# Side-chain swaps in a minibinder against a NifU family protein

The target is a bacterial NifU family protein, or possibly one domain of it.

Target sequence: MRLFRRRPDPEPLDELSESVKAAVDSIGPYARSHGGAIEFVSVEGRIARVRLKGACKGCPMSDITLRLALEKEMKNRELPIDKVEAV

Starting binder sequence: GPPGSGRVRRFFRRQKRIVRRNREEYRRNPILLLMIVDELLRLIREEFEGDEDEERRRGAHRLRIEIAELLLEHDDPLEMLEDMERRYEELLRQ

Predicted starting complex, target first:
Amino acid sequence: MRLFRRRPDPEPLDELSESVKAAVDSIGPYARSHGGAIEFVSVEGRIARVRLKGACKGCPMSDITLRLALEKEMKNRELPIDKVEAV
Amino acid sequence: GPPGSGRVRRFFRRQKRIVRRNREEYRRNPILLLMIVDELLRLIREEFEGDEDEERRRGAHRLRIEIAELLLEHDDPLEMLEDMERRYEELLRQ
Repeated sequence: MRLFRRRPDPEPLDELSESVKAAVDSIGPYARSHGGAIEFVSVEGRIARVRLKGACKGCPMSDITLRLALEKEMKNRELPIDKVEAV
Repeated sequence: GPPGSGRVRRFFRRQKRIVRRNREEYRRNPILLLMIVDELLRLIREEFEGDEDEERRRGAHRLRIEIAELLLEHDDPLEMLEDMERRYEELLRQ
């Protein structure tokens, strides 16, 4: 019985989360070229959550433009995501 | 007038030319739009960051937020750039 677990180990990504992660990863090279990084965190309902790392040029603006570009990318891929939020 | 306004106007002229020739590619690829917008925001910041008039600096900051938001408001990238340009020129008239 102890082999069946609800432990804190990460859950395998479902198909939606894999698709959202792929979209987030597509903007990764751009983020890296500006000294930063962006990581997929999770999908909760229709919200994709990401983490921004590293130096951001003009911090609040870079967060805004990356998030908005990702939302546009999610729409282009026809993913059921309404918002991208940084954690 | 401030020399920075020529840099932004030349940037708009160049980007509109490129986008006009490659409209579908830019419509389908938000990374290309992000590249344009990030550079535009940098150029506007540099034009106004040393401006002695606080109200003009605040106007430039508001303009930069508006420009970023236009990424989502236009499906057509050329219309997006033209809207951004109109707002920039409006700021200069103040």

All structures and binding outcomes here are predicted by computer, and none has been measured.

## L33E and D38R

The first mutant changes two residues in helix 3 of the binder. In the starting design, which serves as the parent, L33 lies against target K72, while D38 rests on target Y30 and hydrogen-bonds to Y30 and T65.

The modelled interaction gets much weaker, and the pair is dropped. The mutant cannot be placed on the target with confidence. Glutamate may be a poor substitute for leucine along the nonpolar stem of K72, or the long, positive arginine may not fit where aspartate sat; the two effects cannot be separated.

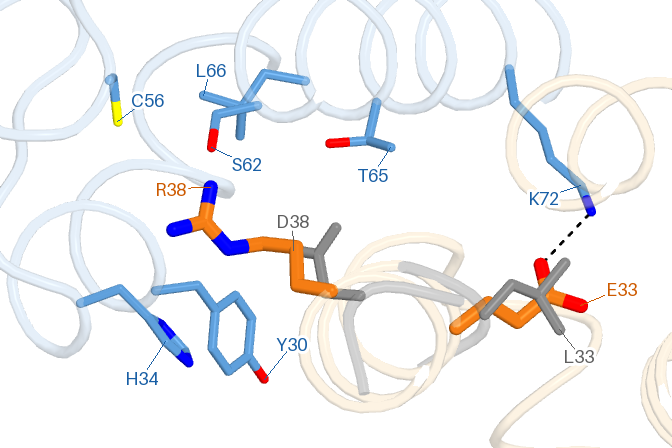
D38R and L33E are shown with target residues including Y30, T65 and K72, with old side chains in gray, new ones in orange and the target's residues in blue. Throughout, dashed lines are the polar contacts of just the one model drawn; the text goes by what most predictions agree on, which may be fewer bonds.

## M35F and I65F

Both swaps introduce an aromatic ring. In the parent, binder M35 in helix 3 contacts target Y30, and binder I65 in helix 4 contacts target M61.

The result is a much weaker modelled interaction, and the parent stays. No reliable binding arrangement emerges. Although both positions remain hydrophobic, a rigid ring may be hard to accommodate at one or both.

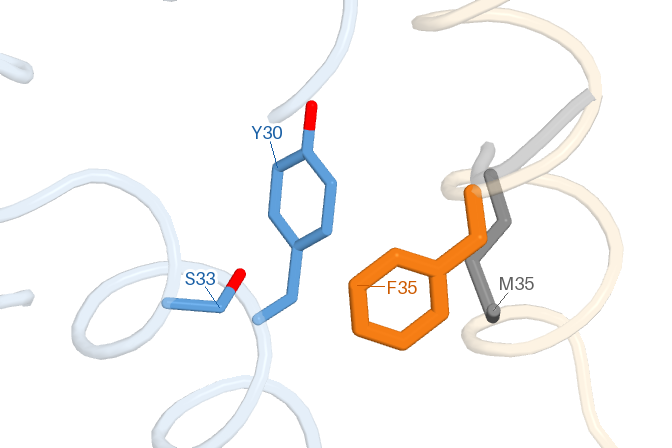
M35F is shown beside target Y30 and S33.

## M35L and I65L

The same two binder residues, which face target Y30 and M61 respectively, now become leucine, with little change in size or polarity.

Again the modelled interaction weakens sharply, so neither swap is kept. The position of the binder becomes uncertain. Since leucine is about as bulky as the residues it replaces, side-chain shape probably matters at one of these sites at least.

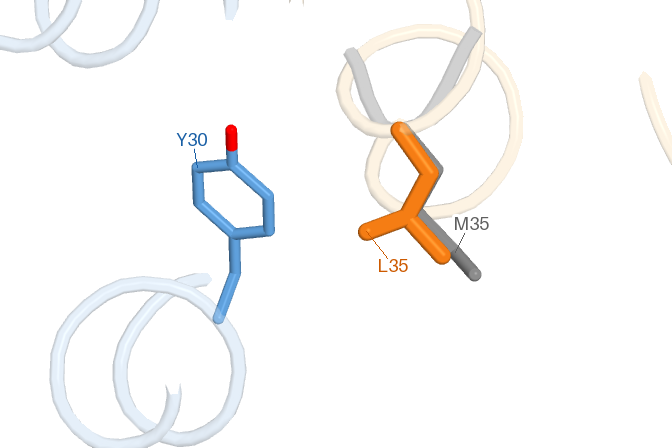
M35L is shown beside target Y30.

## G6A and R64M

Binder G6, in helix 1, has no consistent contact with the target. Binder R64, in helix 4, leans on target M61.

The modelled interaction gets stronger, and this mutant becomes the parent. M64 keeps the contact with M61, while A6 still has no steady partner. Methionine plausibly offers M61 a nonpolar neighbour without the charge of arginine, and alanine generally favors a helix more than glycine does. Either could account for the gain.

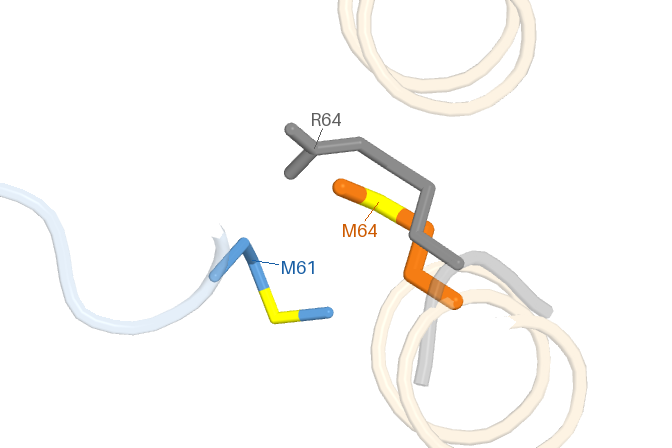
R64M is shown beside target M61.

## I31S

In the new parent, I31 of binder helix 3 packs against target I27 and Y30. The swap replaces it with a small, polar serine.

This single change makes the modelled interaction far weaker and is discarded. No dependable pose is found. Serine presumably leaves the hydrophobic surface of I27 and Y30 uncovered, which suggests that this contact helps anchor the helix.

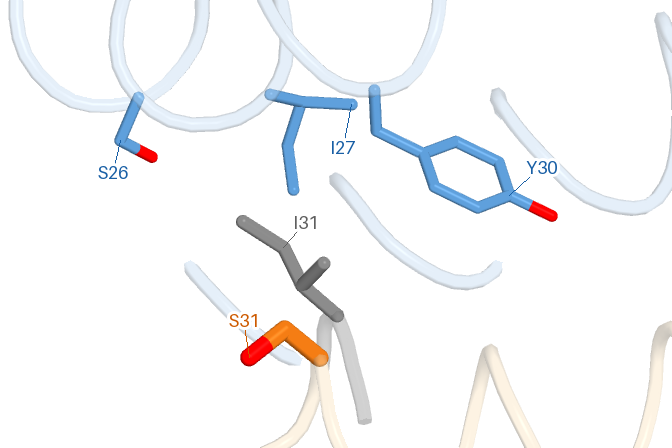
I31S is shown with target S26, I27 and Y30.

## M35L

Binder M35, which lies against target Y30, is changed to leucine, this time with no accompanying swap.

A large weakening of the modelled interaction follows, and methionine is retained. Once more the binder has no well-defined placement, so M35L could alone explain the earlier double-leucine result. The flexible, unbranched methionine may adapt to the tyrosine ring in a way that neither leucine nor phenylalanine can.

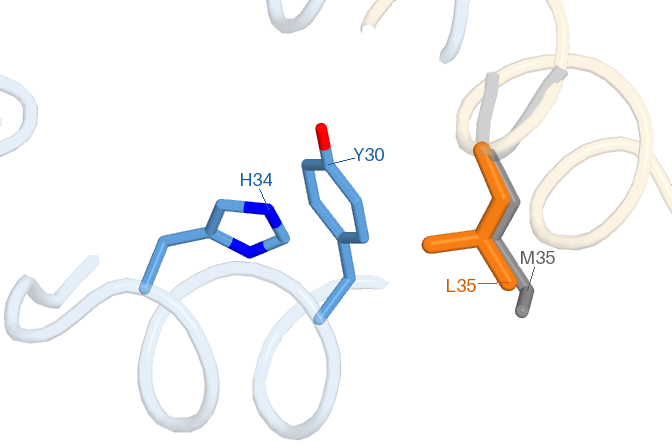
M35L is shown with target Y30 and H34.

## L41F and L72K

Binder L41 in helix 3 touches target M61. Binder L72 in helix 4 sits against target L68, E71 and K72.

The modelled interaction is weaker than the parent's, and the swaps are not kept. F41 reaches target T65 as well as M61. The new lysine forms a salt bridge with target E71 and a hydrogen bond to the backbone of target D82, but no longer packs against target L68 or K72. Binder D38 also trades its hydrogen bonds to target Y30 and T65 for one to target H34. The new polar links may not repay the lost packing, though F41 could share responsibility.

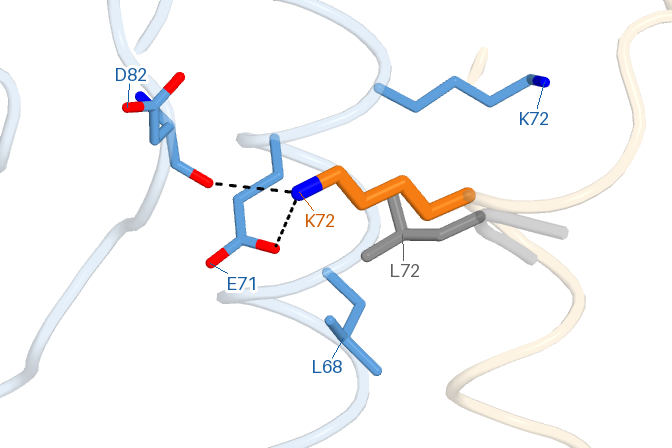
L72K is shown with target L68, E71, K72 and D82.

## P30V and I65L

In the parent, P30 of binder helix 3 contacts target K72 and E73, and binder I65 contacts target M61.

Here the modelled interaction gets much stronger, and both swaps pass into the next parent. V30 touches target A69 in addition to K72 and E73, and L65 stays on M61. The gain comes even though binder I31 and L34 lose touch with target I27, and binder D38 loses its hydrogen bond to target T65. A compact valine may sit more snugly by A69 than proline does, but this mutant does not separate its contribution from that of L65.

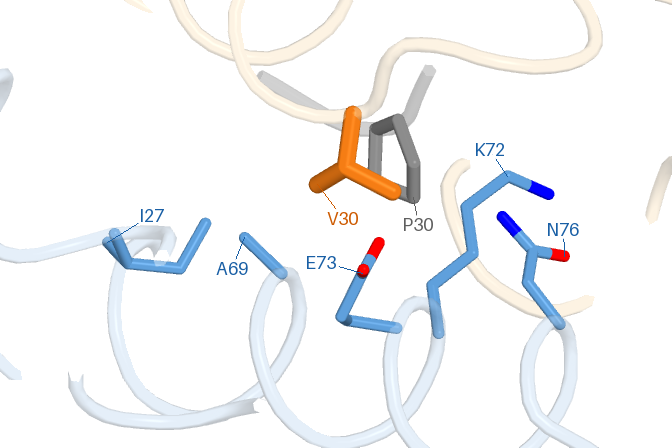
P30V is shown with target I27, A69, K72, E73 and N76.

## V37S and D75K

Binder V37 in helix 3 only grazes target T65. Binder D75, in a loop, forms a salt bridge with target K75.

With these swaps the modelled interaction becomes far weaker, and the parent is unchanged. The complex has no trustworthy arrangement. The charge reversal would bring two lysines together, a likely source of repulsion. Serine at 37 also removes nonpolar bulk and could unsettle its helix.

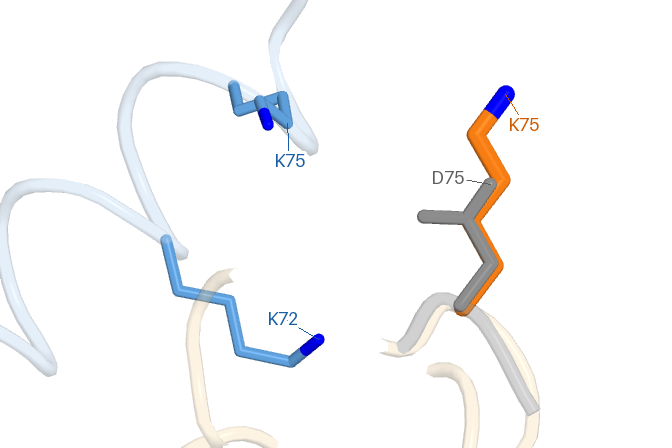
Binder D75K is shown with target K72 and K75.

## D38G and H74E

Binder D38 rests on target Y30 and hydrogen-bonds to it. Binder H74, in a loop, makes a backbone hydrogen bond to target K72.

The modelled interaction is essentially unchanged, so the parent stays. G38 hardly reaches Y30, while E74 preserves the backbone bond, which need not depend on the side chain. Binder L34 regains target I27 and binder L71 meets target A69, but binder I31 leaves target Y30. Unless opposing effects cancel, neither original side chain is essential.

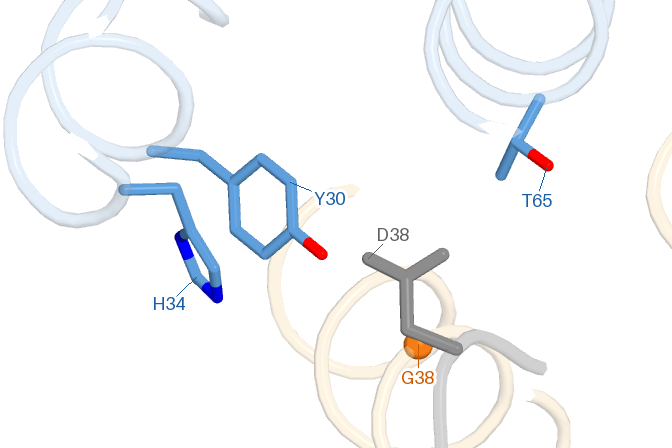
D38G is shown with target Y30, H34 and T65.

## D38N

This swap removes the charge of binder D38, the partner of target Y30, while keeping roughly its shape.

The strength of the modelled interaction holds steady, and aspartate is retained. N38 hydrogen-bonds to target H34 in place of Y30. Together with the glycine mutant, this suggests that neither the negative charge nor the bond to Y30 is required.

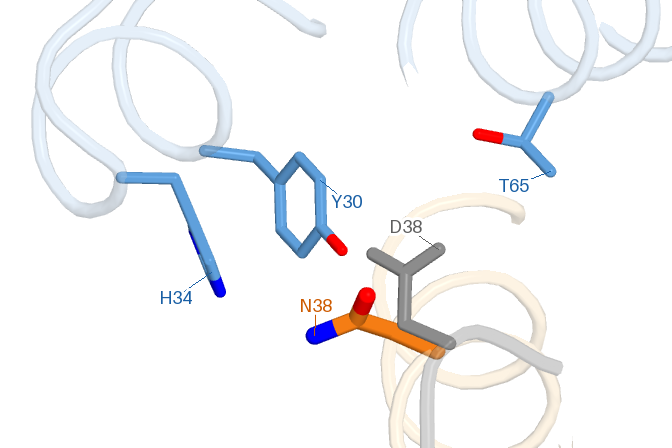
D38N is shown with target Y30, H34 and T65.

## V30E

Binder V30 sits among target A69, K72 and E73. Glutamate introduces a longer, negatively charged side chain.

The modelled interaction gets far weaker, and valine stays. No pose can be assigned with confidence. Although target K72 might offer a salt bridge, the carboxylate would also lie near E73 and the nonpolar A69, so repulsion or the cost of burying a charge probably dominates.

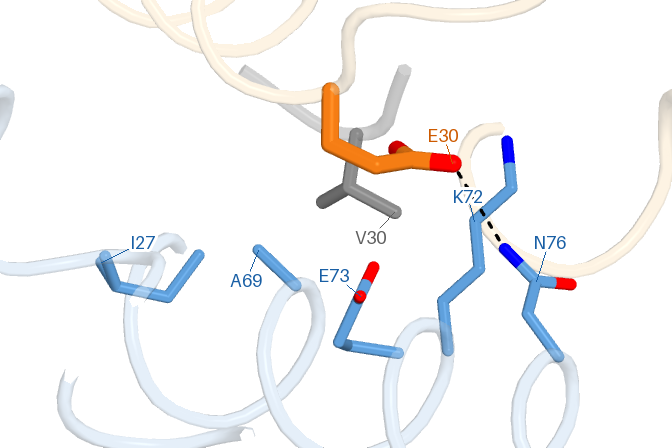
V30E is shown with target I27, A69, K72, E73 and N76.

## L40A

L40 lies in binder helix 3 and has no lasting contact with the target. The swap shortens it to alanine.

A stronger modelled interaction results, making this mutant the parent. A40 has no steady target contact either, but binder L71 in helix 4 now packs against target L68 and A69. The effect seems indirect: a smaller side chain may let the binder's helices settle differently against the target.

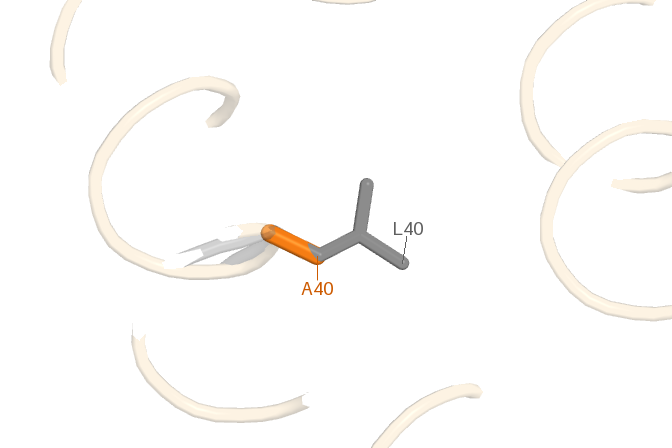
L40A is shown, with no target residue near enough to be drawn.

## V30F and I31L

These neighbouring binder residues face different target groups: V30 meets A69, K72 and E73, and I31 meets Y30.

The modelled interaction weakens greatly, and neither swap is adopted. The binder's placement is unresolved. Phenylalanine may be too large for the space beside A69, or leucine may present the wrong shape to Y30. Simply keeping both positions hydrophobic is evidently insufficient.

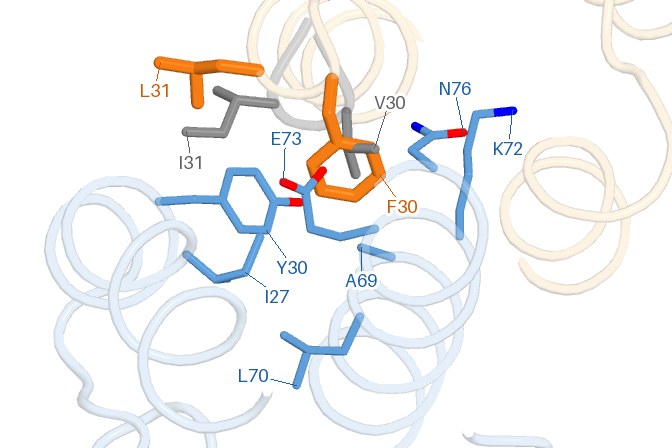
V30F and I31L are shown with target residues including Y30, A69, K72 and E73.

## L72F

Binder L72, which contacts target L68, E71 and K72, is enlarged to phenylalanine.

Relative to the parent, the modelled interaction is much weaker, so leucine remains. F72 still touches target E71 and K72 but misses L68, and binder L71 loses L68 too. Binder D38 gains a hydrogen bond to target H34. Lysine at position 72 also missed L68, which supports the inference that a close leucine-to-leucine fit matters here.

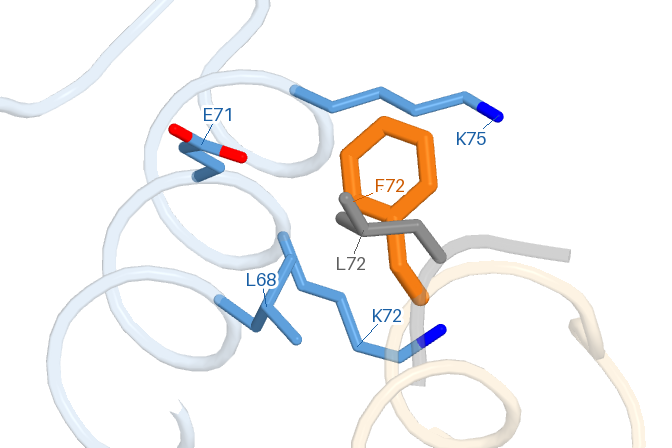
L72F is shown with target L68, E71, K72 and K75.

## I31Y and R42P

Both swaps fall in binder helix 3, where I31 lies against target Y30 and R42 has no regular target partner.

This mutant shows a far weaker modelled interaction and is set aside. Y31 touches target P29 and Y30, and P42 has no steady contact. Binder V30 and L34 reach target I27, and binder D75 pairs with target K75, while binder L71 loses target L68. These mostly added contacts do not explain so large a drop. Proline may distort the helix, or tyrosine may be too bulky at 31.

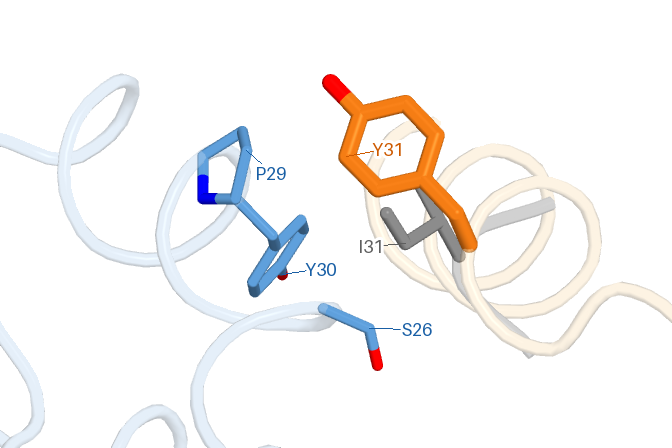
I31Y is shown with target S26, P29 and Y30.

## L33F and L65I

Binder L33 rests on target K72. Binder L65 rests on target M61, and its swap restores the starting isoleucine.

The modelled interaction stays about the same, and the parent is kept. F33 and I65 retain those partners. Binder V30 gains target I27, and binder L71 gains target T65 while losing A69. Both positions seem to allow some hydrophobic variation. This hints that P30V drove the earlier gain with I65L, although F33 could mask a cost of the reversion.

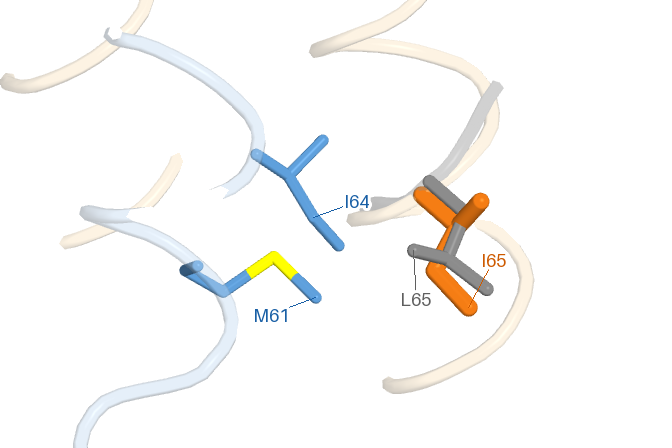
L65I is shown with target M61 and I64.

## The resulting design and the target's preferences

The best design is the L40A mutant, which carries G6A, P30V, L40A, R64M and I65L. Its modelled interaction is much stronger than that of the starting design, and its interface is predicted with confidence.

Final binder sequence: GPPGSARVRRFFRRQKRIVRRNREEYRRNVILLLMIVDEALRLIREEFEGDEDEERRRGAHRLMLEIAELLLEHDDPLEMLEDMERRYEELLRQ

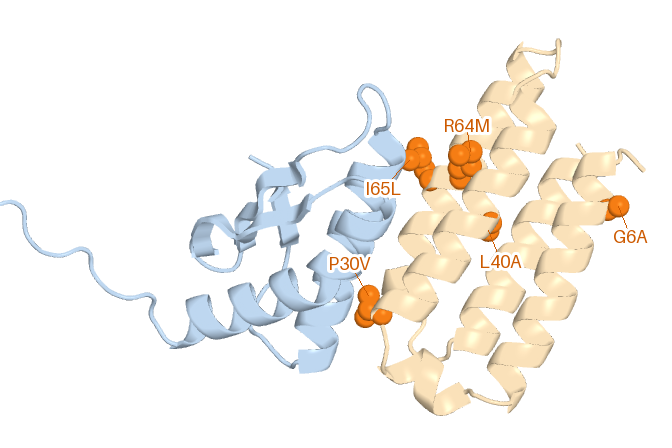
The whole final complex is shown with the target in pale blue, the binder in pale orange and the side chains that differ from the start as orange spheres.

The predictions favor closely fitted nonpolar side chains on binder helices 3 and 4, laid against a helical surface of the target. On helix 3, they favor a compact valine at 30 against target A69, K72 and E73, and isoleucine at 31 and methionine at 35 against target Y30. Binder L34, never varied, spans target Y30, T65 and A69. Position 33 appears to accept leucine or phenylalanine along target K72, and alanine is preferred to leucine at 40, away from direct contact.

On helix 4, the favored design covers target M61 with methionine at 64 and leucine at 65, where isoleucine may also serve. Binder L71 and L72 pack against target L68, with E69 alongside. Polar contacts look more adaptable: position 38 tolerates asparagine and apparently glycine, and positions 71 and 74 hydrogen-bond to target K72 through the backbone.

The clearest swaps to avoid are V30E, I31S, M35L and L72F, each of which greatly weakens predicted binding on its own. Paired swaps also caution, less directly, against aromatic bulk at 30, 31 or 35, glutamate at 33, arginine at 38, proline within helix 3, and lysine at 72 or 75.